The surface covered by the antibody's heavy and light chains was a mostly helical face of 4'-phosphopantetheinyl transferase from Paludibacter, an enzyme that loads carrier proteins with the phosphopantetheine arm of coenzyme A. Lysines and arginines were scattered over it among glutamates and aspartates, with hydrophobic and aromatic side chains between them and a loop at one edge. All structures and effects given here are computed by a structural model; they are likely, but no experiment has checked them. Residues were numbered sequentially along each chain.

Target sequence: MPKSYSILTEDIRLLVWDLTESIDELKKQLVLFNERELKNIVSEKRKREFLGVRVAMKKLLGKEVSIEHDSDGKPYLSDNCYQISISHSKNWIAVIAHPTCSIGVDIECPSDKIQKIYTRFLSPGEQKDLSGGRDISQLQLAWSVKEALYKIIGKEAVDFANQLRIFPFETKPSGKIMAQHVPTKKLYQLHFIQNSAYTLAYCVD
Starting antibody, heavy and light chains: VH: EVQLVESGGGLVQPGGSLRLSCAASGFTFSNYAMHWVRQATGKGLEWVSGITSSGKTDYPDSVKGRFTISRENAKNSLYLQMNSLRAGDTAVYYCARYNEGNRPGLDPFGVWGQGTTVTVSS VL: DIQMTQSPSTLSASVGDRVTITCRASQSIDDFFAWYQQKPGKAPKLLIYKDGNLASGVPSRFSGSGSGTEFTLTISSLQPDDFATYYCKQDLDGETFGQGTKVEIK

Predicted complex (target, then binder):
Amino acid sequence: MPKSYSILTEDIRLLVWDLTESIDELKKQLVLFNERELKNIVSEKRKREFLGVRVAMKKLLGKEVSIEHDSDGKPYLSDNCYQISISHSKNWIAVIAHPTCSIGVDIECPSDKIQKIYTRFLSPGEQKDLSGGRDISQLQLAWSVKEALYKIIGKEAVDFANQLRIFPFETKPSGKIMAQHVPTKKLYQLHFIQNSAYTLAYCVD
Amino acid sequence: EVQLVESGGGLVQPGGSLRLSCAASGFTFSNYAMHWVRQATGKGLEWVSGITSSGKTDYPDSVKGRFTISRENAKNSLYLQMNSLRAGDTAVYYCARYNEGNRPGLDPFGVWGQGTTVTVSS
Amino acid sequence: DIQMTQSPSTLSASVGDRVTITCRASQSIDDFFAWYQQKPGKAPKLLIYKDGNLASGVPSRFSGSGSGTEFTLTISSLQPDDFATYYCKQDLDGETFGQGTKVEIK
Repeated sequence: MPKSYSILTEDIRLLVWDLTESIDELKKQLVLFNERELKNIVSEKRKREFLGVRVAMKKLLGKEVSIEHDSDGKPYLSDNCYQISISHSKNWIAVIAHPTCSIGVDIECPSDKIQKIYTRFLSPGEQKDLSGGRDISQLQLAWSVKEALYKIIGKEAVDFANQLRIFPFETKPSGKIMAQHVPTKKLYQLHFIQNSAYTLAYCVD
Repeated sequence: EVQLVESGGGLVQPGGSLRLSCAASGFTFSNYAMHWVRQATGKGLEWVSGITSSGKTDYPDSVKGRFTISRENAKNSLYLQMNSLRAGDTAVYYCARYNEGNRPGLDPFGVWGQGTTVTVSS
Repeated sequence: DIQMTQSPSTLSASVGDRVTITCRASQSIDDFFAWYQQKPGKAPKLLIYKDGNLASGVPSRFSGSGSGTEFTLTISSLQPDDFATYYCKQDLDGETFGQGTKVEIK
């Protein structure tokens, strides 16, 4: 099972996973999954994601866990041993855990369509800071940063253009980005990795 | 409970004007982009306007220049001012908000009102 | 101008049947896509969005697949509550609905 990136410390645990396995291969790695829940999933893609997320989380934490969802659809562990965040795009899965801190992760495959939609999630000032929307890599990174922050902040950040501000950053394969939740003025530091296959952003708060 | 309630529909002559209202409750209205969608009898759905939380507006060509979307965040209210009405504007008009927990302007309409009927006829 | 074309326009089915509805976009829209259900006299209801994500409260018998230009809604075992009209929608460039597919009792 190929992994693209990982962090395994006492605090942050992060895994980026290339989901290439069949449903049967993924099932062999799990004992705790609910057969009734899996049977109710019609889509083959969603079955693989359901299992793949659980396999990735097992490898991340060193033990198999039960993943549940709250009324808003946000994932959590039934034993609450860790705070978690999960993201997937096409075949890529990202899972992150922290014993106590709030966390968010986003992974996105490249898409030219970001150029059509960037004004929906960037303020005019941010658009100017990000080359007027000409740099697709910057737009995709800004998008993933705001998605990761939304997973931490929630409904107080639903207006990405006006409620989340990204400060200027250098285009690099990896690095840090500063952002602000505008209504509260709270600052966040995000980490990122950007390569030809995906853009990854995560935040620990 | 999240709710959207439209009002202001009615019968109007061609060339006339009408103002629709949508009262929102159960969520922080000022945080959400809002939309109007219409449906003529026996026909499909047609998006007719959107407004961001900051007041930026957008329209399809079919209504641009005739319809004006606006919002009053202090009153949790969305409006659609319709001018130069035509028979083709006859429809049920729905107020819509994007899905709960989704990104502004990037996710589908998850919350809908019950609609208000506009009839443009002589 | 992104056009959304649904097929079939009408289908007849019995409770328990597997139902498949297709929507084609005139150009690639990635996953900027959703499925809606509408019953007579009622507002539309969001069913599925993006990469087949189920909206809150939607039964697992509903599934969506596809990306780019071809999208499919599947109901694995049709229930009485599922007789309705179904619409697809793109939101990459403006908002455009398909013409609708009516699912009727056989």

In the starting template, heavy Arg103 formed a salt bridge with target Glu147 and packed on Trp143 and Phe160. Heavy Leu106 lay against target Ile117, Arg120 and Trp143, and heavy Glu100 paired with target Lys155. On the light chain, Leu92 packed on target Lys113 and Lys116, while Phe32 covered Ile117.

The first mutant carried a single heavy-chain substitution, glycine 101 to valine, and it was predicted to destabilize the complex. In the template, the backbone of Gly101 hydrogen-bonded to target Tyr150. No reliable position could be modelled for Val101. The branched side chain probably crowded a spot where glycine had fitted closely. The template was unchanged.

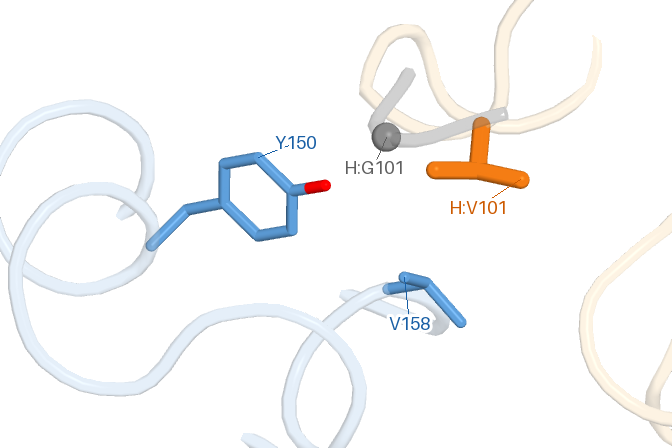
Close-up of heavy glycine 101 to valine near target Tyr150 and Val158, with the old side chain in gray, the new one in orange and the target's residues in blue. Each close-up shows one of several predicted models, with close polar atoms joined by dashes; the description keeps to bonds found in a majority of the models.

The second mutant combined heavy asparagine 102 to aspartate, heavy arginine 103 to tyrosine and light asparagine 53 to tyrosine. Predicted binding was much weaker. Heavy Asn102 and light Asn53 had made only marginal contact, whereas Arg103 held the salt bridge to target Glu147. Tyrosine has no positive charge to replace it, a likely contributor, though the three substitutions could not be separated. The template stayed as it was.

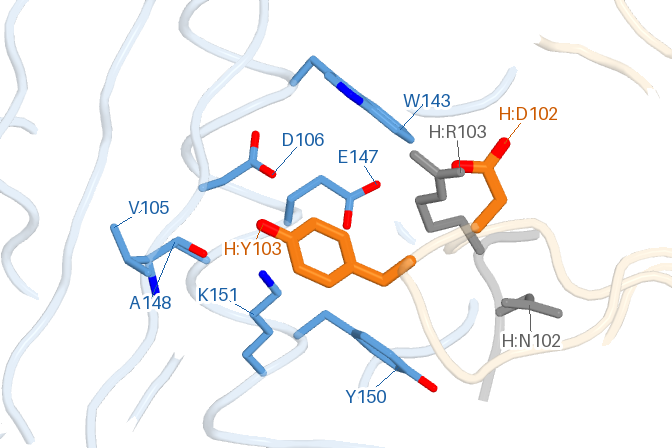
Heavy arginine 103 to tyrosine and asparagine 102 to aspartate, laid onto the earlier design's pose, near target Trp143, Glu147 and Tyr150.

In the third mutant, light leucine 92 was changed to tryptophan, and the complex was predicted to be strongly destabilized. Leu92 had packed on target Lys113 and Lys116, with its backbone hydrogen-bonded to Arg120. The modelled placement of Trp92 was too uncertain to read contacts from. Tryptophan is much larger than leucine and was probably too bulky for this site. The template was retained.

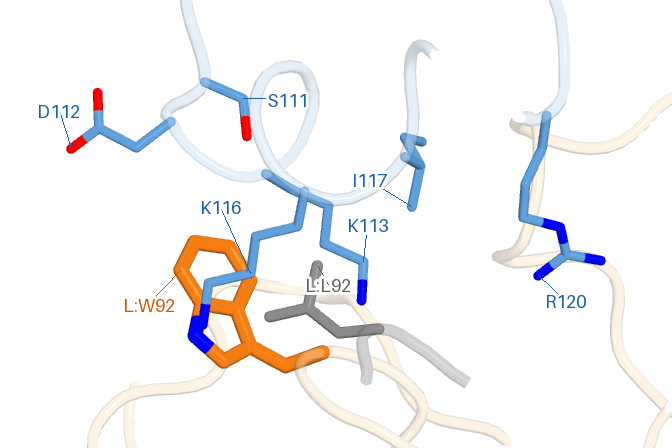
Light leucine 92 to tryptophan near target Lys113, Lys116, Ile117 and Arg120.

Three substitutions came together in the fourth mutant: heavy tyrosine 98 to phenylalanine, heavy glycine 105 to arginine and light leucine 92 to phenylalanine. Predicted binding was again far weaker. Tyr98 had no steady contact with the target, but the backbones of Gly105 and Leu92 both hydrogen-bonded to target Arg120. A large, positively charged side chain at 105, close to that arginine, may have been unfavorable, but this mutant alone could not assign the loss. The template did not change.

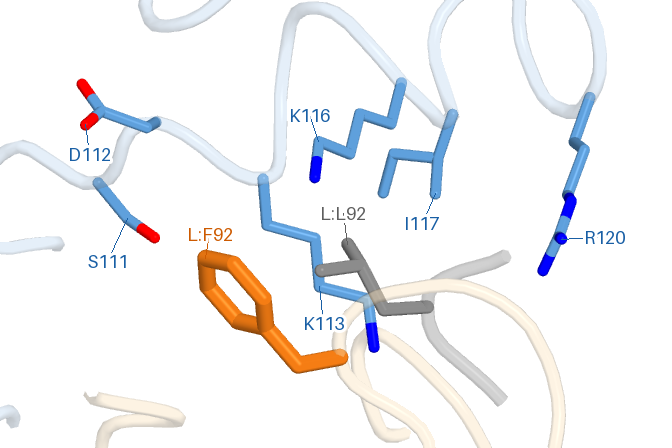
Light leucine 92 to phenylalanine near target Lys113, Lys116, Ile117 and Arg120.

The fifth mutant had light glycine 94 replaced by tyrosine, and it was predicted to bind more weakly than the template. Gly94 had only grazed target Arg120, so no important contact was there to lose. The bulk of the new ring may have disturbed the neighboring loop, but the contacts did not settle the matter. The template was kept.

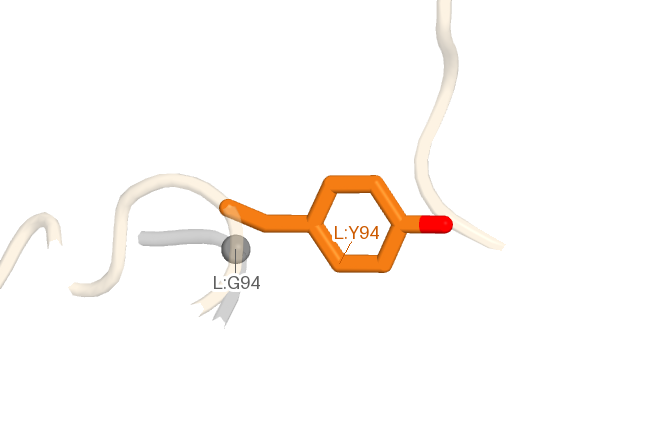
Light glycine 94 to tyrosine, with no target residue close enough to be drawn.

Heavy leucine 106 to asparagine was the sixth mutant, and this substitution was predicted to destabilize the complex. Leu106 had packed on target Ile117, Arg120 and Trp143. Asparagine is polar and presumably suited that largely hydrophobic contact poorly. The template remained in place.

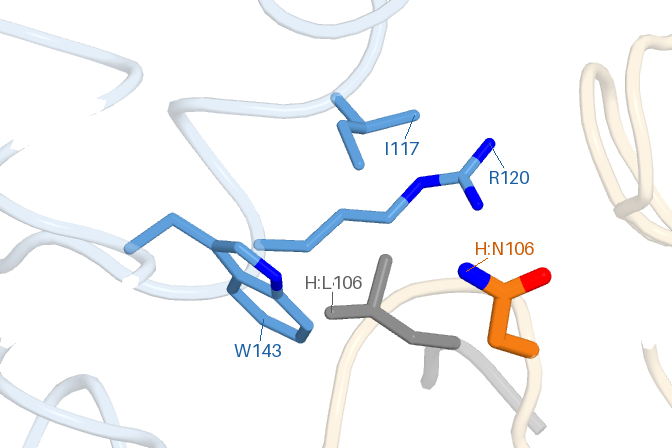
Heavy leucine 106 to asparagine near target Ile117, Arg120 and Trp143.

In the seventh mutant, heavy tyrosine 98 to phenylalanine was tested alone, and predicted binding was essentially unchanged. Neither side chain held a steady contact with the target, which fits the loss of a single hydroxyl group mattering little. The substitution was therefore an unlikely source of the fourth mutant's large loss. It was not carried forward.

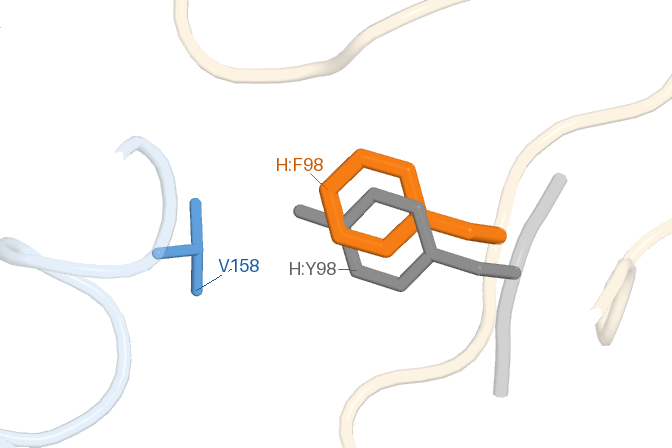
Heavy tyrosine 98 to phenylalanine near target Val158.

The eighth mutant carried heavy serine 54 to threonine and was predicted to stabilize the complex. Ser54 had only brushed target Asn162; Thr54 touched Asn162 and Ala161, also lightly. Elsewhere, heavy Arg103 lost its packing on target Phe160. Threonine's extra methyl group may have filled a little more space, but such slight contacts hardly explained the gain. Thr54 was carried into the new template.

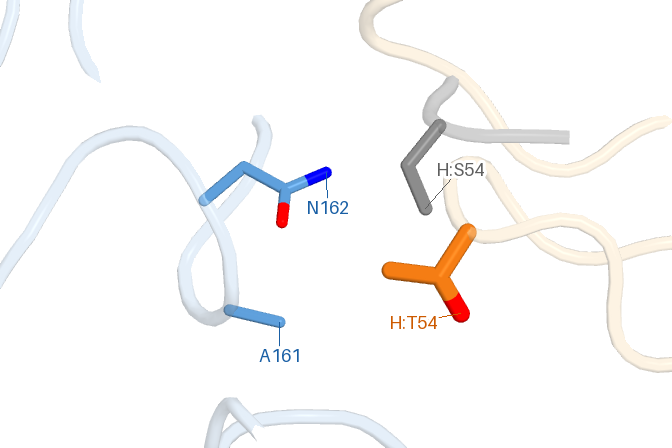
Heavy serine 54 to threonine near target Ala161 and Asn162.

The ninth mutant extended the same position, heavy threonine 54 to methionine, and predicted binding was weaker. Met54 packed on target Asn162 more firmly than Thr54 had. At the same time, heavy Leu106 lost its packing on target Ile117 and light Asp51 its contact with Lys45, while light Thr74 gained packing on Val42. The longer side chain may have been accommodated at the expense of contacts elsewhere. Thr54 stayed in the template.

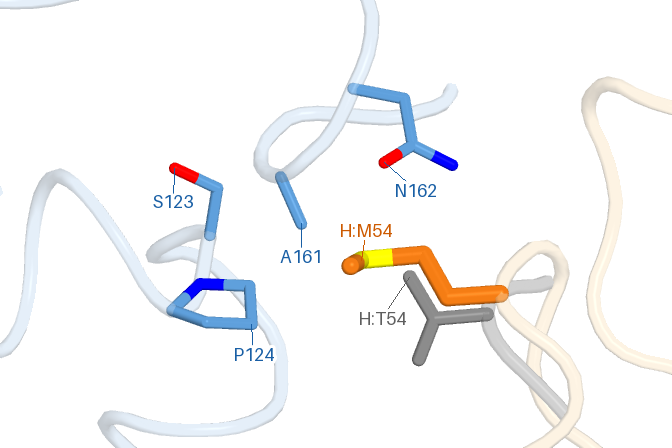
Heavy threonine 54 to methionine near target Ser123, Pro124, Ala161 and Asn162.

Heavy glutamate 100 to aspartate, light aspartate 91 to histidine and light leucine 92 to methionine made up the tenth mutant, with no appreciable change in predicted binding. Asp100 kept the salt bridge with target Lys155, His91 kept its backbone hydrogen bond to Arg120, and Met92 kept both its packing on Lys113 and Lys116 and its backbone hydrogen bond to Arg120. Preservation of these contacts probably accounts for the neutral result, although opposing effects could have cancelled. None of the three was carried forward.

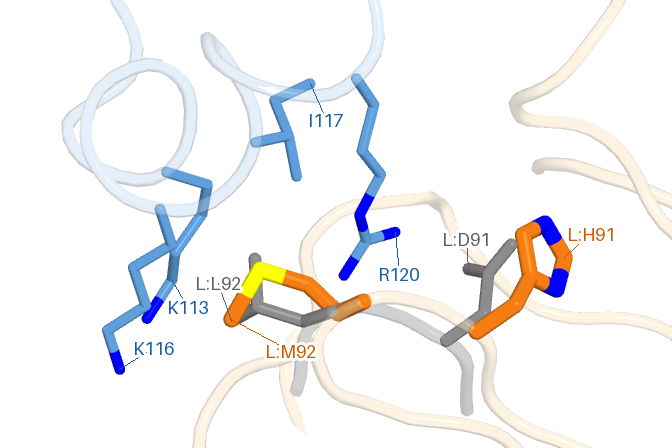
Light leucine 92 to methionine and aspartate 91 to histidine near target Lys113, Lys116, Ile117 and Arg120.

The eleventh mutant joined three heavy-chain substitutions: tyrosine 98 to alanine, glycine 101 to arginine and leucine 106 to isoleucine. The complex was predicted to be greatly destabilized. In the template, Gly101 made its backbone hydrogen bond to target Tyr150 and Leu106 packed on Arg120 and Trp143. The bulk of arginine at 101 is a plausible cause, given the weaker prediction for valine there, but the shares of the other two remained unknown. The template was unaltered.

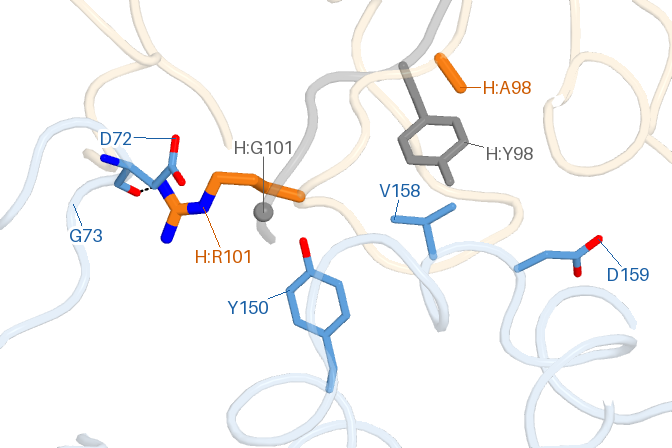
Heavy glycine 101 to arginine and tyrosine 98 to alanine near target Asp72, Tyr150, Val158 and Asp159.

The twelfth mutant changed only heavy glycine 105, to serine, and predicted binding was far weaker. Gly105 now made just marginal contact with target Arg120 and Val158, so lost contacts did not explain so large an effect. Glycine, which has no side chain, may have allowed a loop shape that serine did not. Gly105 was kept in the template.

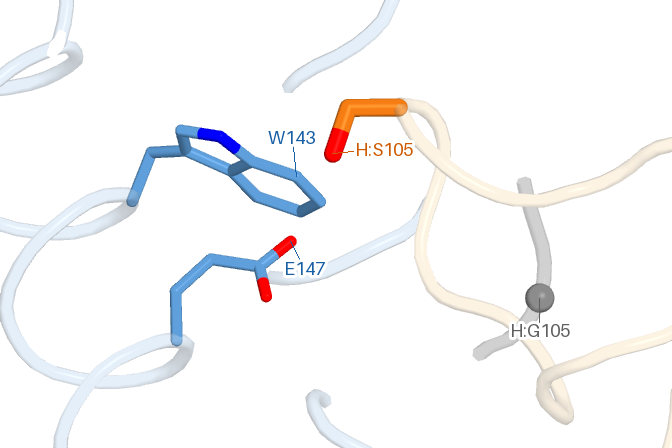
Heavy glycine 105 to serine, laid onto the earlier design's pose, near target Trp143 and Glu147.

The thirteenth mutant combined heavy asparagine 31 to isoleucine, serine 53 to threonine and phenylalanine 109 to methionine, and it was predicted to stabilize the complex strongly. Ile31 lost the hydrogen bond to target Gln163 but still packed on Val158 and Asp159. Thr53 kept the hydrogen bond to Asp159, packed on that residue and added hydrogen bonds to Asn162. Residue 109 had no steady target contact before or after. The antibody also shifted on the target, and heavy Arg103 gained packing on Tyr150 and Phe160. The added contacts of Thr53 probably helped, but the gain belonged to the set. All three substitutions entered the new template.

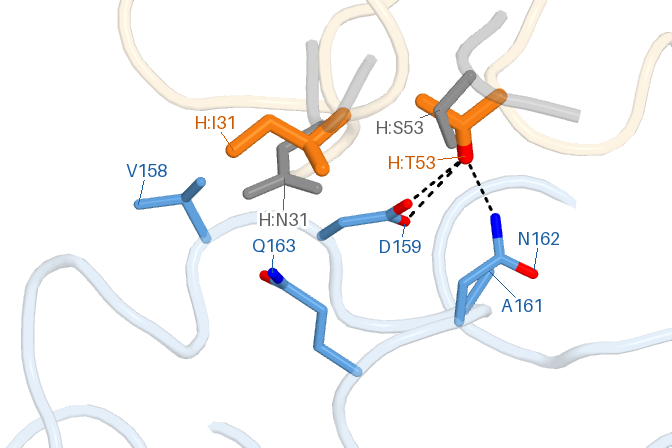
Heavy serine 53 to threonine and asparagine 31 to isoleucine near target Val158, Asp159, Ala161, Asn162 and Gln163.

In the fourteenth mutant, heavy asparagine 102 to aspartate was made alone, and the predicted destabilization was large. In the shifted template, the Asn102 side chain hydrogen-bonded to the backbone of target Arg120. Aspartate is similar in size but negatively charged, so the charge, rather than the shape, was probably at fault. The template kept Asn102.

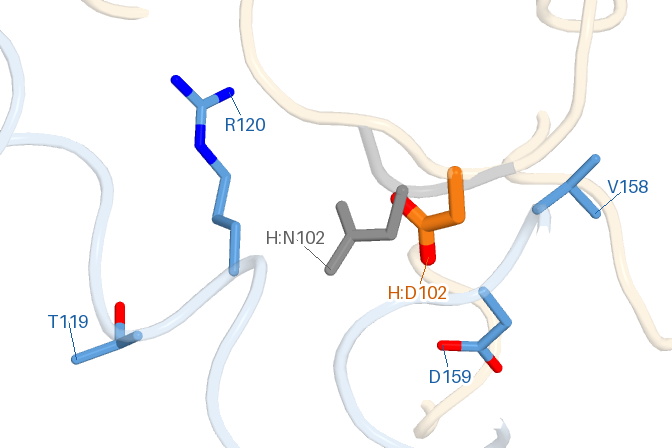
Heavy asparagine 102 to aspartate near target Thr119, Arg120, Val158 and Asp159.

Heavy threonine 53 to leucine, heavy arginine 103 to isoleucine and light isoleucine 29 to tryptophan formed the fifteenth mutant, for which predicted binding was much weaker. Thr53 had hydrogen-bonded to target Asp159 and Asn162, and Arg103 to Tyr150, alongside its salt bridge with Glu147. Leucine and isoleucine side chains can make neither kind of bond, a likely reason for much of the loss, though the effects were not isolated. The template was left alone.

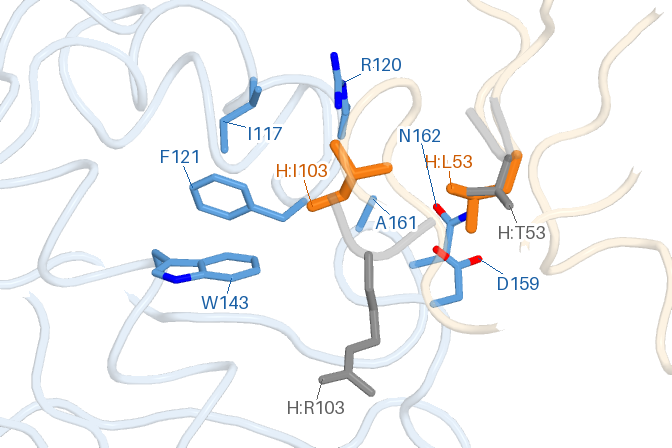
Heavy arginine 103 to isoleucine and threonine 53 to leucine, laid onto the earlier design's pose, near target Trp143, Asp159 and Asn162.

The sixteenth mutant carried heavy threonine 54 to histidine, heavy proline 104 to glutamate and light aspartate 93 to tyrosine, and it was predicted to destabilize the complex severely. Thr54 had packed on target Pro124, Pro104 on Ile117, Arg120 and Phe121, and light Asp93 had formed a salt bridge with Lys116. Tyrosine could not replace that negative charge, which may have contributed; the individual effects stayed unresolved. The template was not changed.

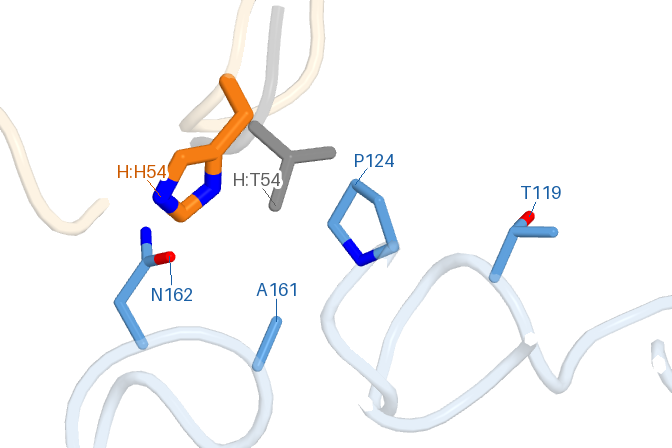
Heavy threonine 54 to histidine, laid onto the earlier design's pose, near target Thr119, Pro124, Ala161 and Asn162.

The seventeenth mutant had heavy glutamate 100 replaced by proline, and predicted binding was stronger. After the earlier shift, Glu100 had only skimmed target Tyr150 and Val158, and Pro100 had no steady contact at all. The gains lay nearby: heavy Ile31 and Pro104 packed on target Ala157, and heavy Asn102 on Tyr150. Proline may have stiffened the loop in a favorable shape. Pro100 was taken into the template.

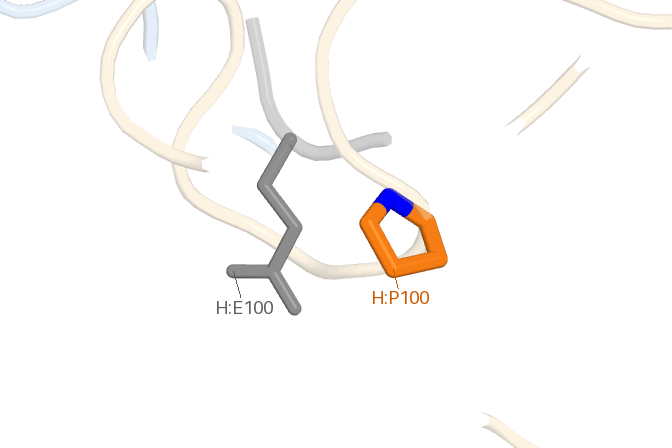
Heavy glutamate 100 to proline, with the old binder laid onto the new pose and no target residue close enough to be drawn.

That last mutant was the best design overall, with predicted binding far stronger than at the start. It differed from the starting antibody by five heavy-chain substitutions: Ile31, Thr53, Thr54, Pro100 and Met109.

Final antibody, heavy and light chains: VH: EVQLVESGGGLVQPGGSLRLSCAASGFTFSIYAMHWVRQATGKGLEWVSGITTTGKTDYPDSVKGRFTISRENAKNSLYLQMNSLRAGDTAVYYCARYNPGNRPGLDPMGVWGQGTTVTVSS VL: DIQMTQSPSTLSASVGDRVTITCRASQSIDDFFAWYQQKPGKAPKLLIYKDGNLASGVPSRFSGSGSGTEFTLTISSLQPDDFATYYCKQDLDGETFGQGTKVEIK

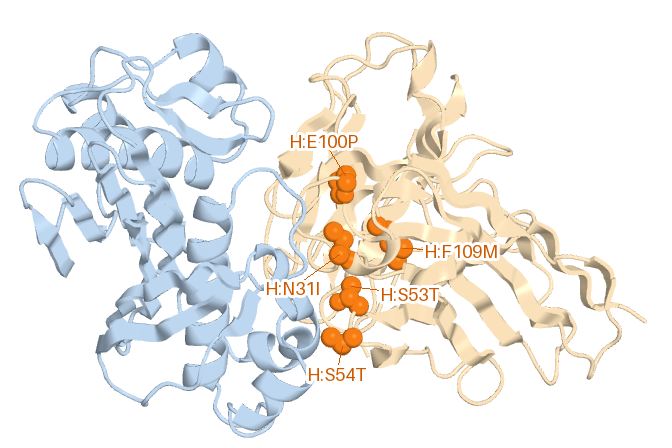
The whole final complex, with the target in pale blue, the binder in pale orange and the side chains that differ from the start as orange spheres.

For this target, the predictions favored a heavy chain with a compact threonine at 54, where methionine was weaker, and a threonine at 53 able to hydrogen-bond with target Asp159 and Asn162. Isoleucine 31, packed on Ala157 and Asp159, belonged to the same favorable set as Thr53, so its own share was unknown. Glycine was favored at 101 and 105, uncharged asparagine at 102 and a hydrophobic leucine at 106. Arg103 was best kept for its salt bridge with target Glu147, though its replacements were tested only in combinations. Proline at 100 was favored in the shifted pose. On the light chain, a medium-sized hydrophobic residue suited position 92, between target Lys113 and Lys116: leucine served well, methionine appeared tolerable and tryptophan did not. Glycine was preferred at 94, and Asp93 was worth keeping opposite Lys116, with less certainty. The substitutions to avoid were bulk at the glycines, negative charge at heavy 102 and polarity at heavy 106.